The target was excisionase from Streptococcaceae.

Target sequence: MKENINNFPDVMVNKQELIEKYFPYFKVGTLNKYILNIADNEQFKHVILRPSTRMTMINVRGFYLYLRWCEKRRFK

Starting nanobody, numbered sequentially along its chain: QLQLVESGGGLVQAGGSMRLSCAASGSISSGLMGWHRQAPGKQRELVAAIFLVIIDYDDSVKGRFTISRDNTKNTVYLQMNSLKVEDTAVYYCARINPERPSEAYWGQGTQVTVSS

Predicted complex (target, then binder):
Amino acid sequence: MKENINNFPDVMVNKQELIEKYFPYFKVGTLNKYILNIADNEQFKHVILRPSTRMTMINVRGFYLYLRWCEKRRFK
Amino acid sequence: QLQLVESGGGLVQAGGSMRLSCAASGSISSGLMGWHRQAPGKQRELVAAIFLVIIDYDDSVKGRFTISRDNTKNTVYLQMNSLKVEDTAVYYCARINPERPSEAYWGQGTQVTVSS
């Protein structure tokens, strides 16, 4: 079995949808930590869109690619 | 088709430690992997999860259990320390089906029994 970038489409979703559809098993607080880190990263900040103070939208593919980028930088 | 086989369970005294292993028949390097447990008469519950750099734990095990993986061996581990009688359960390894994330591939489970 192979993970496929198409399982993480180029679409914008809210936080609840990100968890329920793409990152089950994980808590909103954990994902929110990464959302904040992405928003502060010059290379990836475009992945996060805040159209209002109460709404955060996340590009699903961009979030996945950020996690892959983090993984490649960590040696284990 | 992906196969998951758990091992490492058994009988242990409260306060003891145990390490569970989940051997996969294929690559797990970018898979969403989890450990679940089911005590008699209870619903199966998520214990720990790992996906790329993200790790999460159920609050009841946080600080006592550690999930990890070895991509070269296609194996996920659950290190369980400071075990309590309440940790007695069948432990299942799972991997999310990437095409249908509401579904998972499951192992057969390994029994962990903590005696006081």
């Amino acid at each position: 079995m192979k993970e496929n970038i198409n399982n993480f489409p180029d679409v914008m979703v809210n936080k609840q949808e990100l968890i329920e559809k793409y990152f089950p098993y994980f808590k909103v607080g954990t994902l929110n930590k990464y959302i904040l880190n992405i928003a502060d990263n010059e290379q990836f900040k475009h992945v996060i869109l805040r159209p209002s103070t109460r709404m955060t939208m996340i590009n699903v593919r961009g979030f996945y690619l950020y996690l892959r980028w983090c993984e490649k930088r960590r040696f284990k | 088709q992906l196969q998951l086989v758990e091992s490492g369970g058994g009988l242990v005294q409260a306060g003891g430690s145990m390490r569970l292993s989940c051997a996969a028949s294929g690559s797990i390097s970018s898979g969403l992997m989890g450990w679940h447990r089911q005590a008699p008469g209870k619903q199966r519950e998520l214990v720990a999860a790992i996906f790329l750099v993200i790790i999460d734990y159920d609050d009841s095990v946080k600080g006592r259990f550690t999930i990890s993986r070895d991509n070269t061996k296609n194996t996920v581990y659950l290190q369980m320390n400071s075990l309590k009688v309440e940790d007695t359960a069948v432990y299942y390894c799972a991997r999310i089906n990437p095409e249908r994330p509401s579904e998972a591939y499951w192992g057969q489970g390994t029994q962990v029994t903590v005696s006081s």

All structures and effects on binding described here were calculated with a computer model, and none was measured.

## Variant 1

The binder's Gly34 was changed to Arg, Asp56 to Tyr and Pro101 to Trp. Gly34 and Pro101 only grazed the target, whereas Asp56 lay against target Phe26 and hydrogen-bonded to Thr30 and the Lys27 backbone. Predicted affinity was far lower than for the parent, the starting design. No reliable pose emerged, although lost hydrogen bonds and crowding by larger side chains are plausible causes.

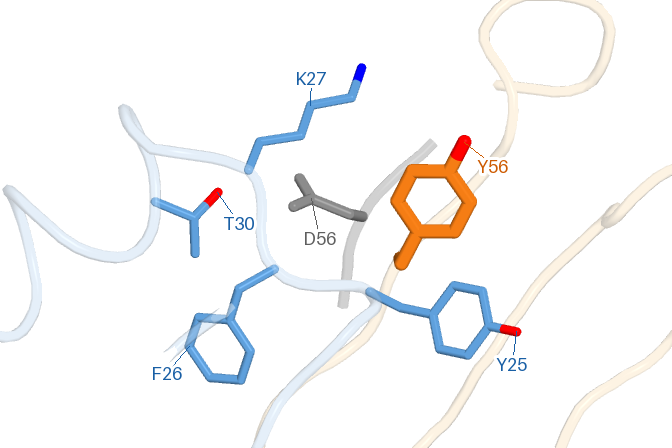
Asp56 to Tyr beside target Phe26, Lys27 and Thr30, with the old side chain gray, the new one orange and target residues blue. These views use one predicted model apiece and draw its polar contacts as dashes; some don't hold up in repeat predictions, and the text doesn't count them.

## Variant 2

This variant combined Leu32 to Val, Ile54 to Val and Ala104 to Met. Leu32 had touched target Phe23, Tyr25 and Phe26, Ile54 had met Phe26, Tyr34 and Leu67, and Ala104 had brushed Tyr25. The calculation disfavored it. Val54 kept its partners and Met104 reached Tyr25, but Val32 retained only Phe26, and other binder contacts with Pro24 and Tyr25 disappeared. Poorer coverage of this aromatic patch may have been responsible.

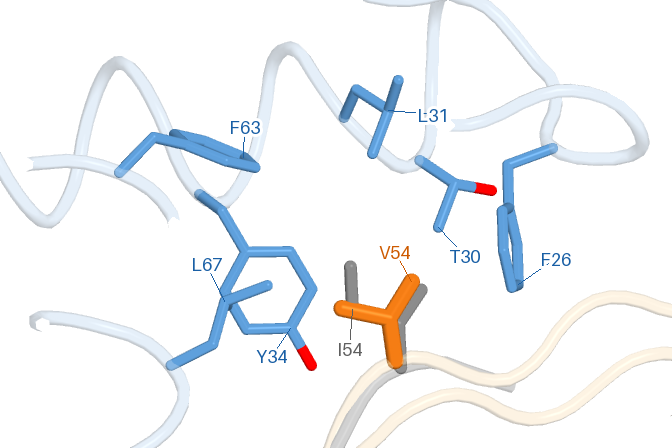
Ile54 to Val among target Phe26, Tyr34 and Leu67.

## Variant 3

The substitutions were Ser30 to Glu, Ile96 to Tyr and Ser102 to Gly. Neither serine had a consistent partner, while Ile96 in CDR3 rested on target Pro24 and Tyr25. The variant was expected to be a stronger binder and became the parent.

Glu30 in CDR1 formed a salt bridge with target Arg68 and hydrogen bonds with Asn4 and Tyr64. Tyr96 kept the old contacts, added target Lys21 and Tyr22, and hydrogen-bonded to the Lys21 backbone. Gly102 stayed unengaged. Both longer side chains probably helped by reaching unused surface, but their contributions were not separated.

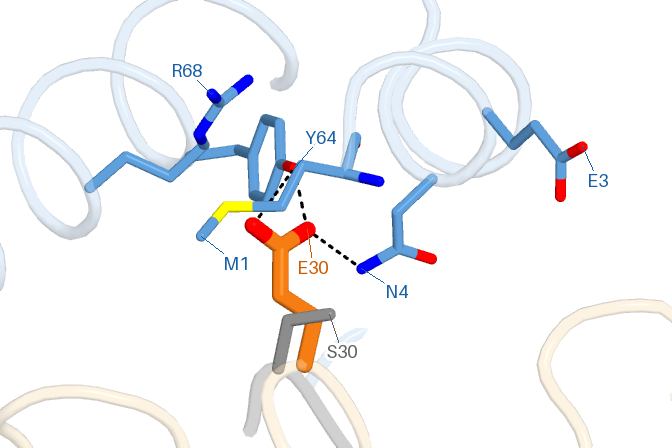
Ser30 to Glu near target Asn4, Tyr64 and Arg68.

## Variant 4

Pro98 to Val altered a CDR3 residue that touched target Asn7. Predicted affinity was essentially unchanged, and the parent was kept. Valine met both Asn7 and target Tyr22, so an added contact need not bring a computed gain.

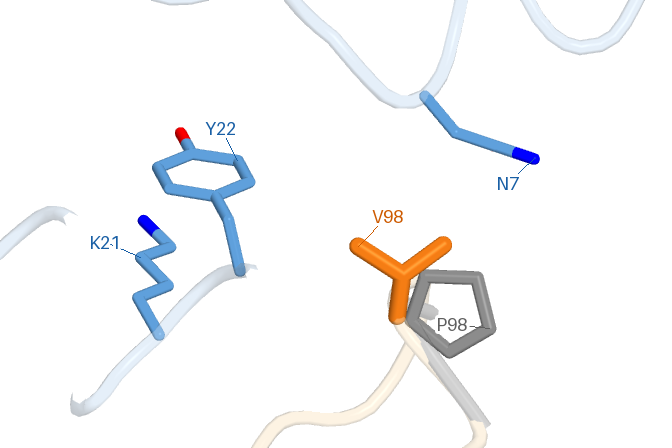
Pro98 to Val with target Asn7, Lys21 and Tyr22.

## Variant 5

Ala49 to Thr enlarged a side chain tucked against target Tyr25 and Phe26. Predicted affinity was lower. Threonine gained a hydrogen bond to the Tyr25 backbone, but binder Glu30, Leu32 and His36 lost packing contacts. The branched residue may have nudged its surroundings out of position.

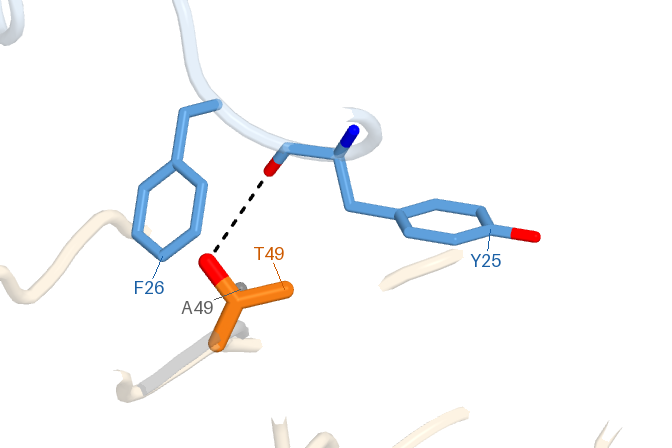
Ala49 to Thr beside target Tyr25 and Phe26.

## Variant 6

Leu32 to Tyr, Ala49 to Ile and Tyr96 to Glu replaced residues that together covered the target from Lys21 to Phe26. The calculation strongly disfavored the combination and gave no dependable pose. Added bulk and a charge probably suited this largely nonpolar stretch poorly.

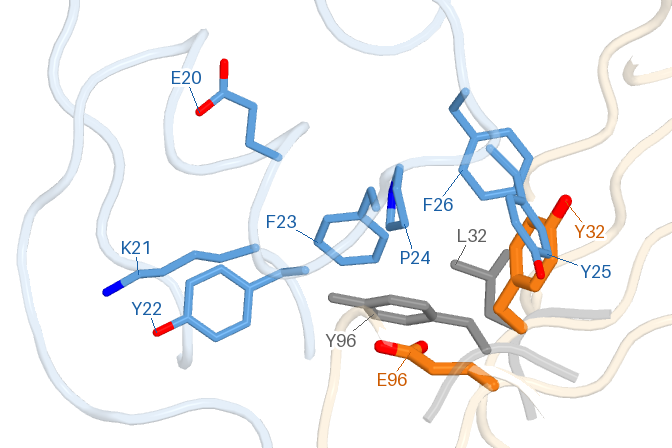
Leu32 to Tyr and Tyr96 to Glu, overlaid on the parent's pose along target Glu20 through Phe26.

## Variant 7

Tyr96 to Trp exchanged the ring that contacted target Lys21, Tyr22, Pro24 and Tyr25. A weaker binder was expected. Tryptophan lost both the packing and the hydrogen bond with Lys21 but kept the other partners. Its larger double ring may have fitted less comfortably.

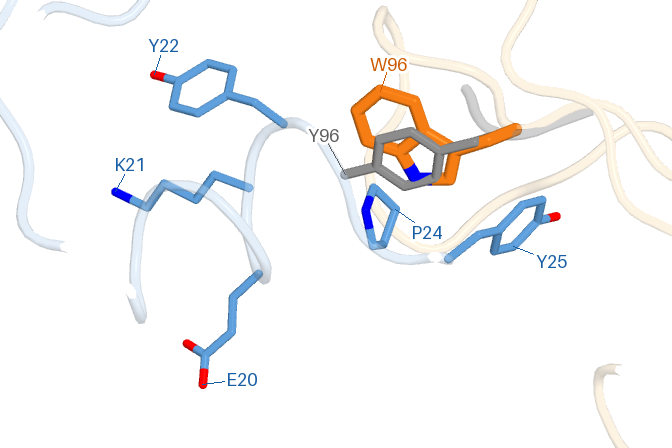
Tyr96 to Trp near target Lys21, Tyr22, Pro24 and Tyr25.

## Variant 8

Glu30 to Asp came with Leu52 to Asp and Asp58 to Glu. Glu30 had engaged target Asn4, Tyr64 and Arg68, Leu52 had lain along Tyr64, Leu67, Arg68 and Glu71, and Asp58 had skimmed Lys27. Predicted affinity was much lower, with no trustworthy pose. One suspect is the carboxylate replacing leucine near the target's acidic Glu71.

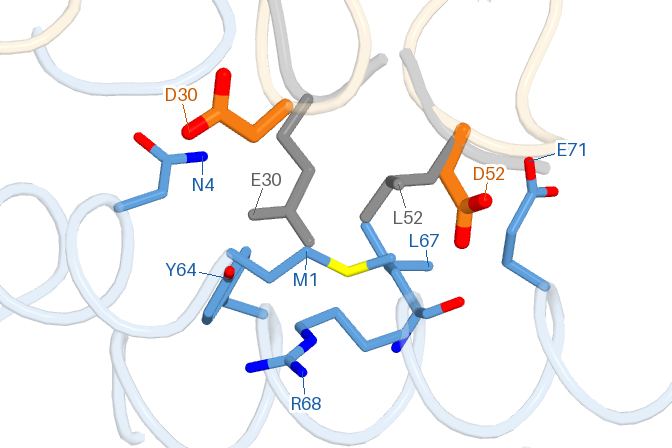
Leu52 to Asp and Glu30 to Asp, overlaid on the parent's pose near target Tyr64, Leu67, Arg68 and Glu71.

## Variant 9

Gly34 to Asp and Ala94 to Ser, both at the fringe of target Tyr25, accompanied Tyr96 to Trp, at a position directly against it. This variant was heavily disfavored and could not be placed reliably. It fared worse than Trp96 alone, suggesting a further cost from polar groups beside the target's ring.

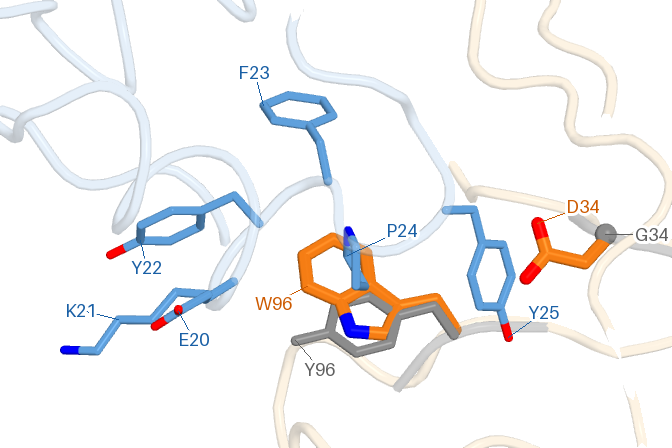
Tyr96 to Trp and Gly34 to Asp, overlaid on the parent's pose along target Glu20 through Tyr25.

## Variant 10

Ile50 to Phe and Leu52 to Asn joined Tyr96 to Trp. Ile50 had scarcely reached target Phe26, Leu52 had rested on the helix around Leu67, and Tyr96 had reached from Lys21 to Tyr25. The result was expected to be a far weaker binder. Its pose was uncertain, so disrupted CDR2 packing is only a possible explanation.

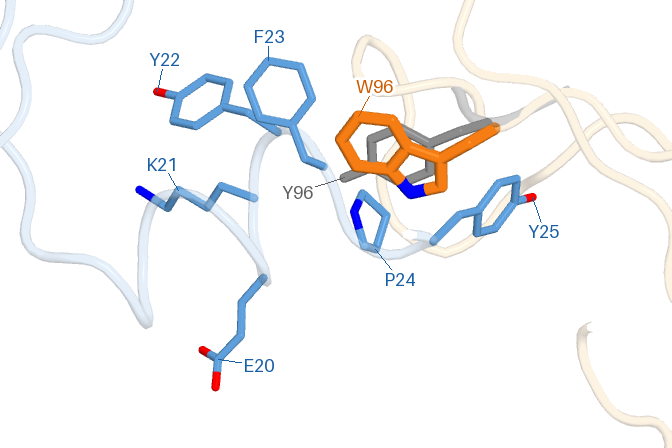
Tyr96 to Trp, overlaid on the parent's pose near target Lys21, Tyr22 and Tyr25.

## Variant 11

Here Glu30 to Ser was combined with Ile50 to Phe and Tyr57 to His. Glu30 had bonded to target Asn4, Tyr64 and Arg68, Ile50 had bordered Phe26, and the Tyr57 backbone had hydrogen-bonded to Lys27. Predicted affinity fell sharply, leaving no credible pose. Losing glutamate's reach may have compounded a disturbance of CDR2.

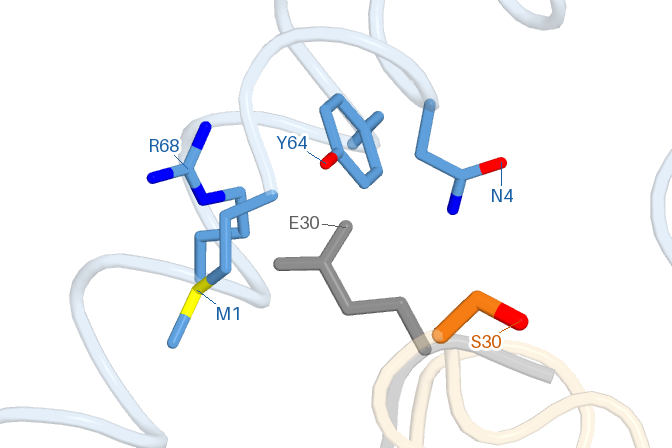
Glu30 to Ser, overlaid on the parent's pose near target Asn4, Tyr64 and Arg68.

## Variant 12

Glu30 to Asn changed the partner of target Arg68, while Pro98 to Val and Glu99 to Gly changed residues that respectively touched and grazed target Asn7. The set was strongly disfavored, and its placement was unresolved. Since Val98 alone had been neutral, the cost presumably came from the other substitutions or the combination.

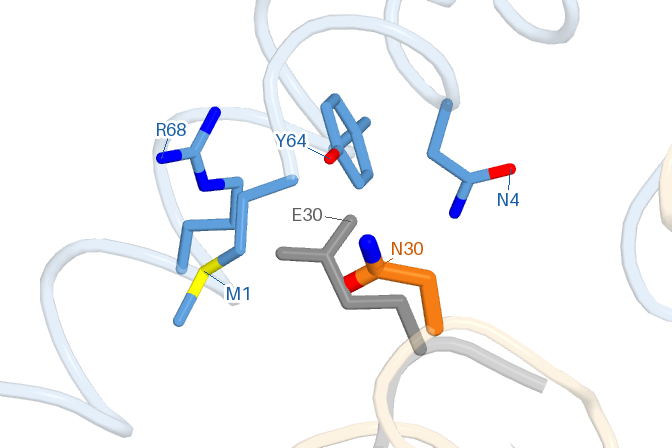
Glu30 to Asn, overlaid on the parent's pose near target Asn4, Tyr64 and Arg68.

## Variant 13

This variant carried Phe51 to Trp, Ile54 to Tyr and Tyr96 to Phe. Phe51 had nestled among target Phe8, Phe23, Phe26, Tyr64 and Leu67, Ile54 among Phe26, Tyr34, Phe63 and Leu67, and Tyr96 beside Tyr25. Predicted affinity was far lower, and no convincing pose was found. The target's hydrophobic cluster probably lacked room for the enlarged CDR2 side chains.

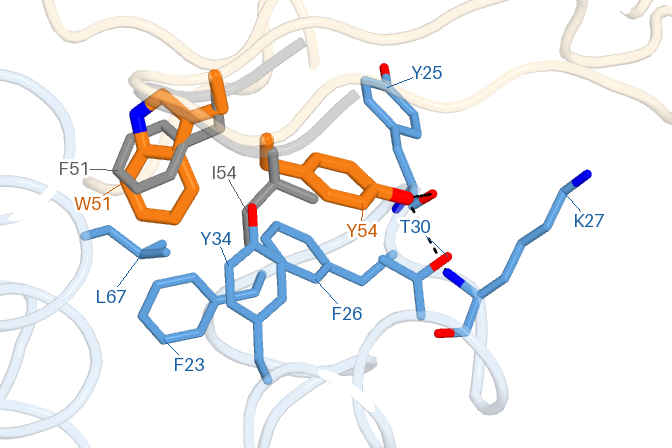
Phe51 to Trp and Ile54 to Tyr among target Phe23, Phe26, Tyr34 and Leu67.

## Variant 14

Glu30 to Tyr alone replaced the carboxylate engaging target Asn4, Tyr64 and Arg68. The calculation favored the parent. Tyrosine still touched Asn4 and Arg68 but made neither the salt bridge nor the hydrogen bonds, suggesting that packing could not stand in for polar pairing here.

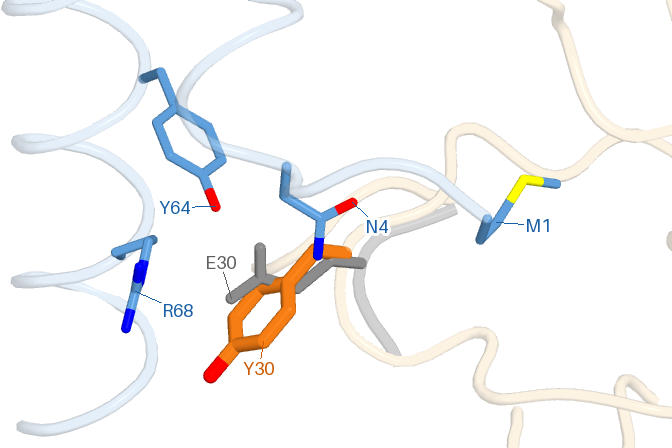
Glu30 to Tyr with target Asn4, Tyr64 and Arg68.

## Variant 15

Tyr96 to Phe removed the hydroxyl that bonded to the backbone of target Lys21. Predicted affinity stayed about level, and the parent was retained. Phenylalanine lost Lys21 but kept target Tyr22, Pro24 and Tyr25. The hydrogen bond thus seemed dispensable, pointing to size or shape as tryptophan's drawback.

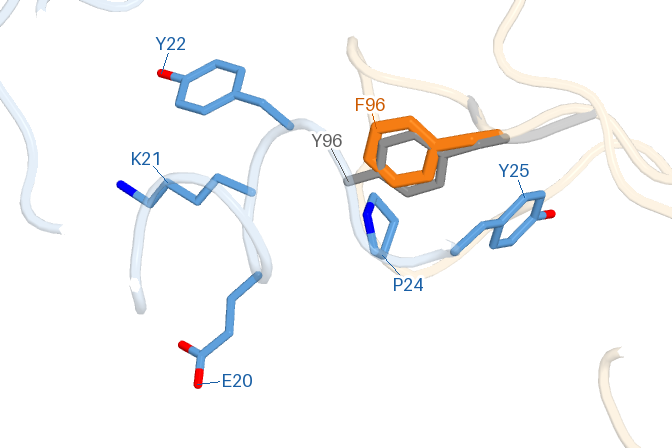
Tyr96 to Phe near target Lys21, Tyr22, Pro24 and Tyr25.

## Variant 16

Tyr96 to Glu put an acid in place of the ring lying on target Lys21, Tyr22, Pro24 and Tyr25. A much weaker binder was expected. Glu96 touched only Pro24, the pose shifted, and binder Glu30 lost a hydrogen bond to target Asn4. Burying a charge is costly, which probably made glutamate a poor partner for these rings.

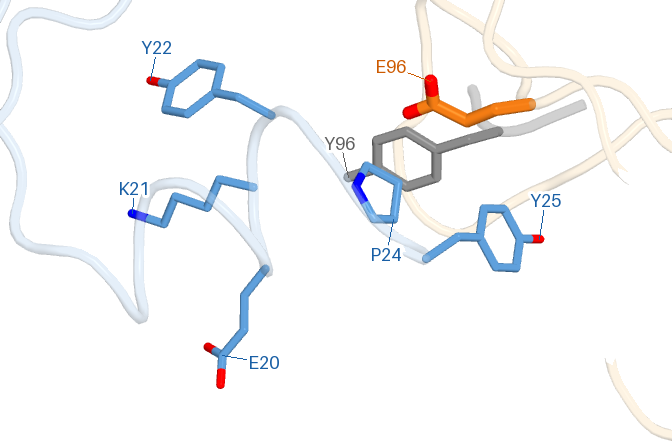
Tyr96 to Glu beside target Glu20, Tyr22, Pro24 and Tyr25.

## Variant 17

Leu32 to Met changed the CDR1 residue spanning target Phe23 through Phe26. The calculation favored this variant, which became the parent. Methionine contacted Phe23, Tyr25 and Phe26, and binder Ile54 newly reached Phe23. However, binder His36 and Ala49 lost touch with Tyr25, and Tyr96 lost its hydrogen bond. A flexible, unbranched chain may have settled better among the rings, though the contacts alone do not explain the gain.

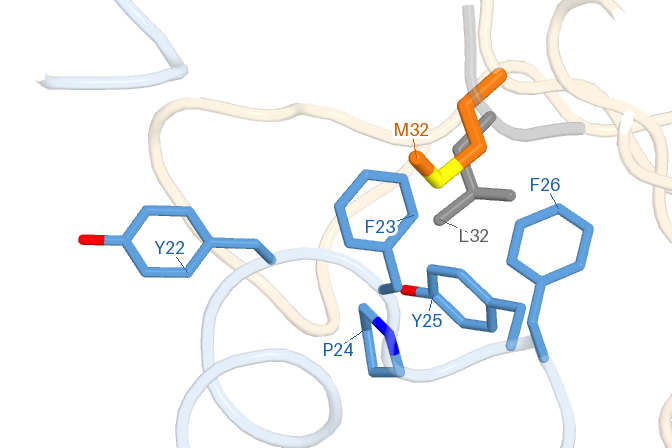
Leu32 to Met among target Phe23, Tyr25 and Phe26.

## Variant 18

Glu30 to Tyr was tried with Met32 to Ile and Ile54 to Val. Glu30 had bonded to target Asn4, Tyr64 and Arg68, while the other two shared Phe23 and Phe26. Predicted affinity was lower. Tyr30 merely leaned on Arg68, Val54 lost Phe23, and Ile32 kept methionine's partners. Packing gained elsewhere apparently failed to offset the losses.

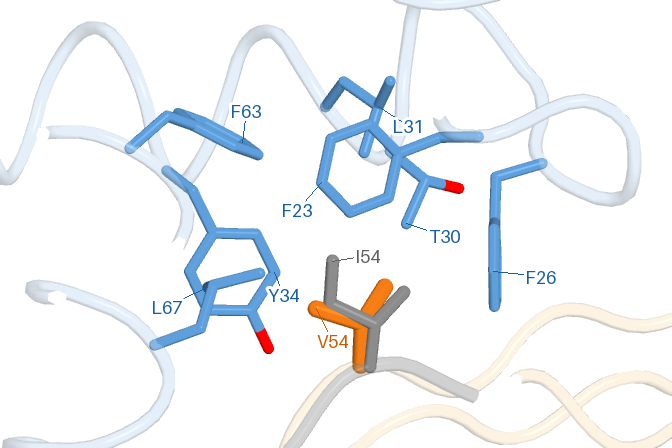
Ile54 to Val among target Phe23, Phe26, Tyr34 and Leu67.

## Variant 19

Asp58 to Glu, Asn97 to Arg and Glu99 to Gly were made together. Asp58 had brushed target Lys27, Asn97 had no regular partner, and Glu99 had grazed target Lys2 and Asn7. Predicted affinity was higher, and all three substitutions were kept.

Neither Glu58 nor Arg97 made lasting contact, but Gly99 formed a backbone-to-backbone hydrogen bond with target Lys21. Binder Pro98 gained target Phe8 and binder Pro101 gained Lys21, while Glu30 and Val53 lost hydrogen bonds to target Asn4 and Tyr34, respectively. Glycine's flexibility may have let CDR3 settle closer, although its effect was not isolated.

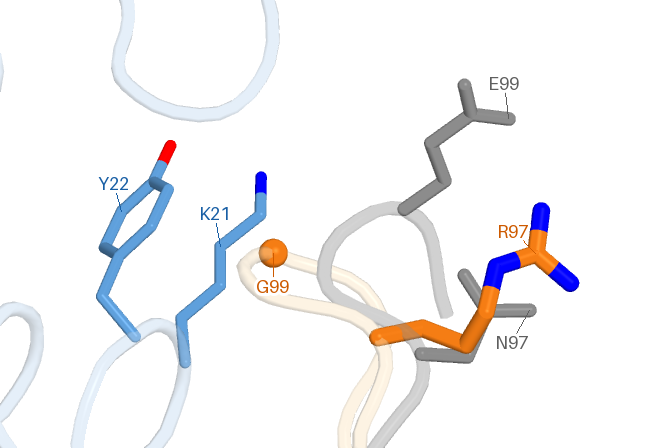
Glu99 to Gly and Asn97 to Arg near target Lys21 and Tyr22, with the old binder overlaid on the new pose.

## The resulting design

Variant 19 was the best overall, with far higher predicted affinity than the starting nanobody. It accumulated Ser30 to Glu, Leu32 to Met, Asp58 to Glu, Ile96 to Tyr, Asn97 to Arg, Glu99 to Gly and Ser102 to Gly.

Final sequence: QLQLVESGGGLVQAGGSMRLSCAASGSISEGMMGWHRQAPGKQRELVAAIFLVIIDYEDSVKGRFTISRDNTKNTVYLQMNSLKVEDTAVYYCARYRPGRPGEAYWGQGTQVTVSS

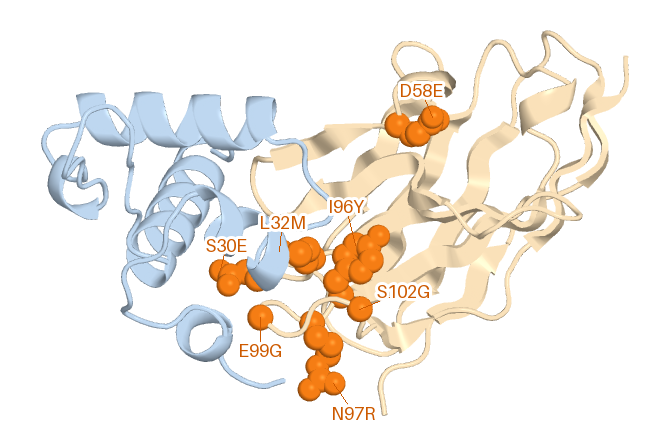
The final complex, with the target pale blue, the binder pale orange and side chains differing from the start as orange spheres.

The predictions favored a snug hydrophobic center, with binder Phe51, Leu52, Val53 and Ile54 covering the target surface around Phe26, Tyr34 and Leu67. Against target Tyr25, they preferred flexible methionine at binder position 32, small alanine at 49 and a single aromatic ring, Tyr or Phe, at 96.

Around that center, the favored design kept Glu30 facing target Asn4, Tyr64 and Arg68, Asp56 and Asp59 engaging target Lys27, and Gly99 bonded to target Lys21. The calculations argued against Tyr at binder position 30, Thr at 49, and Trp or especially Glu at 96. Larger rings at 51 and 54, polar residues at 52 and charges at 34 also looked unfavorable, though these were only tried alongside other substitutions.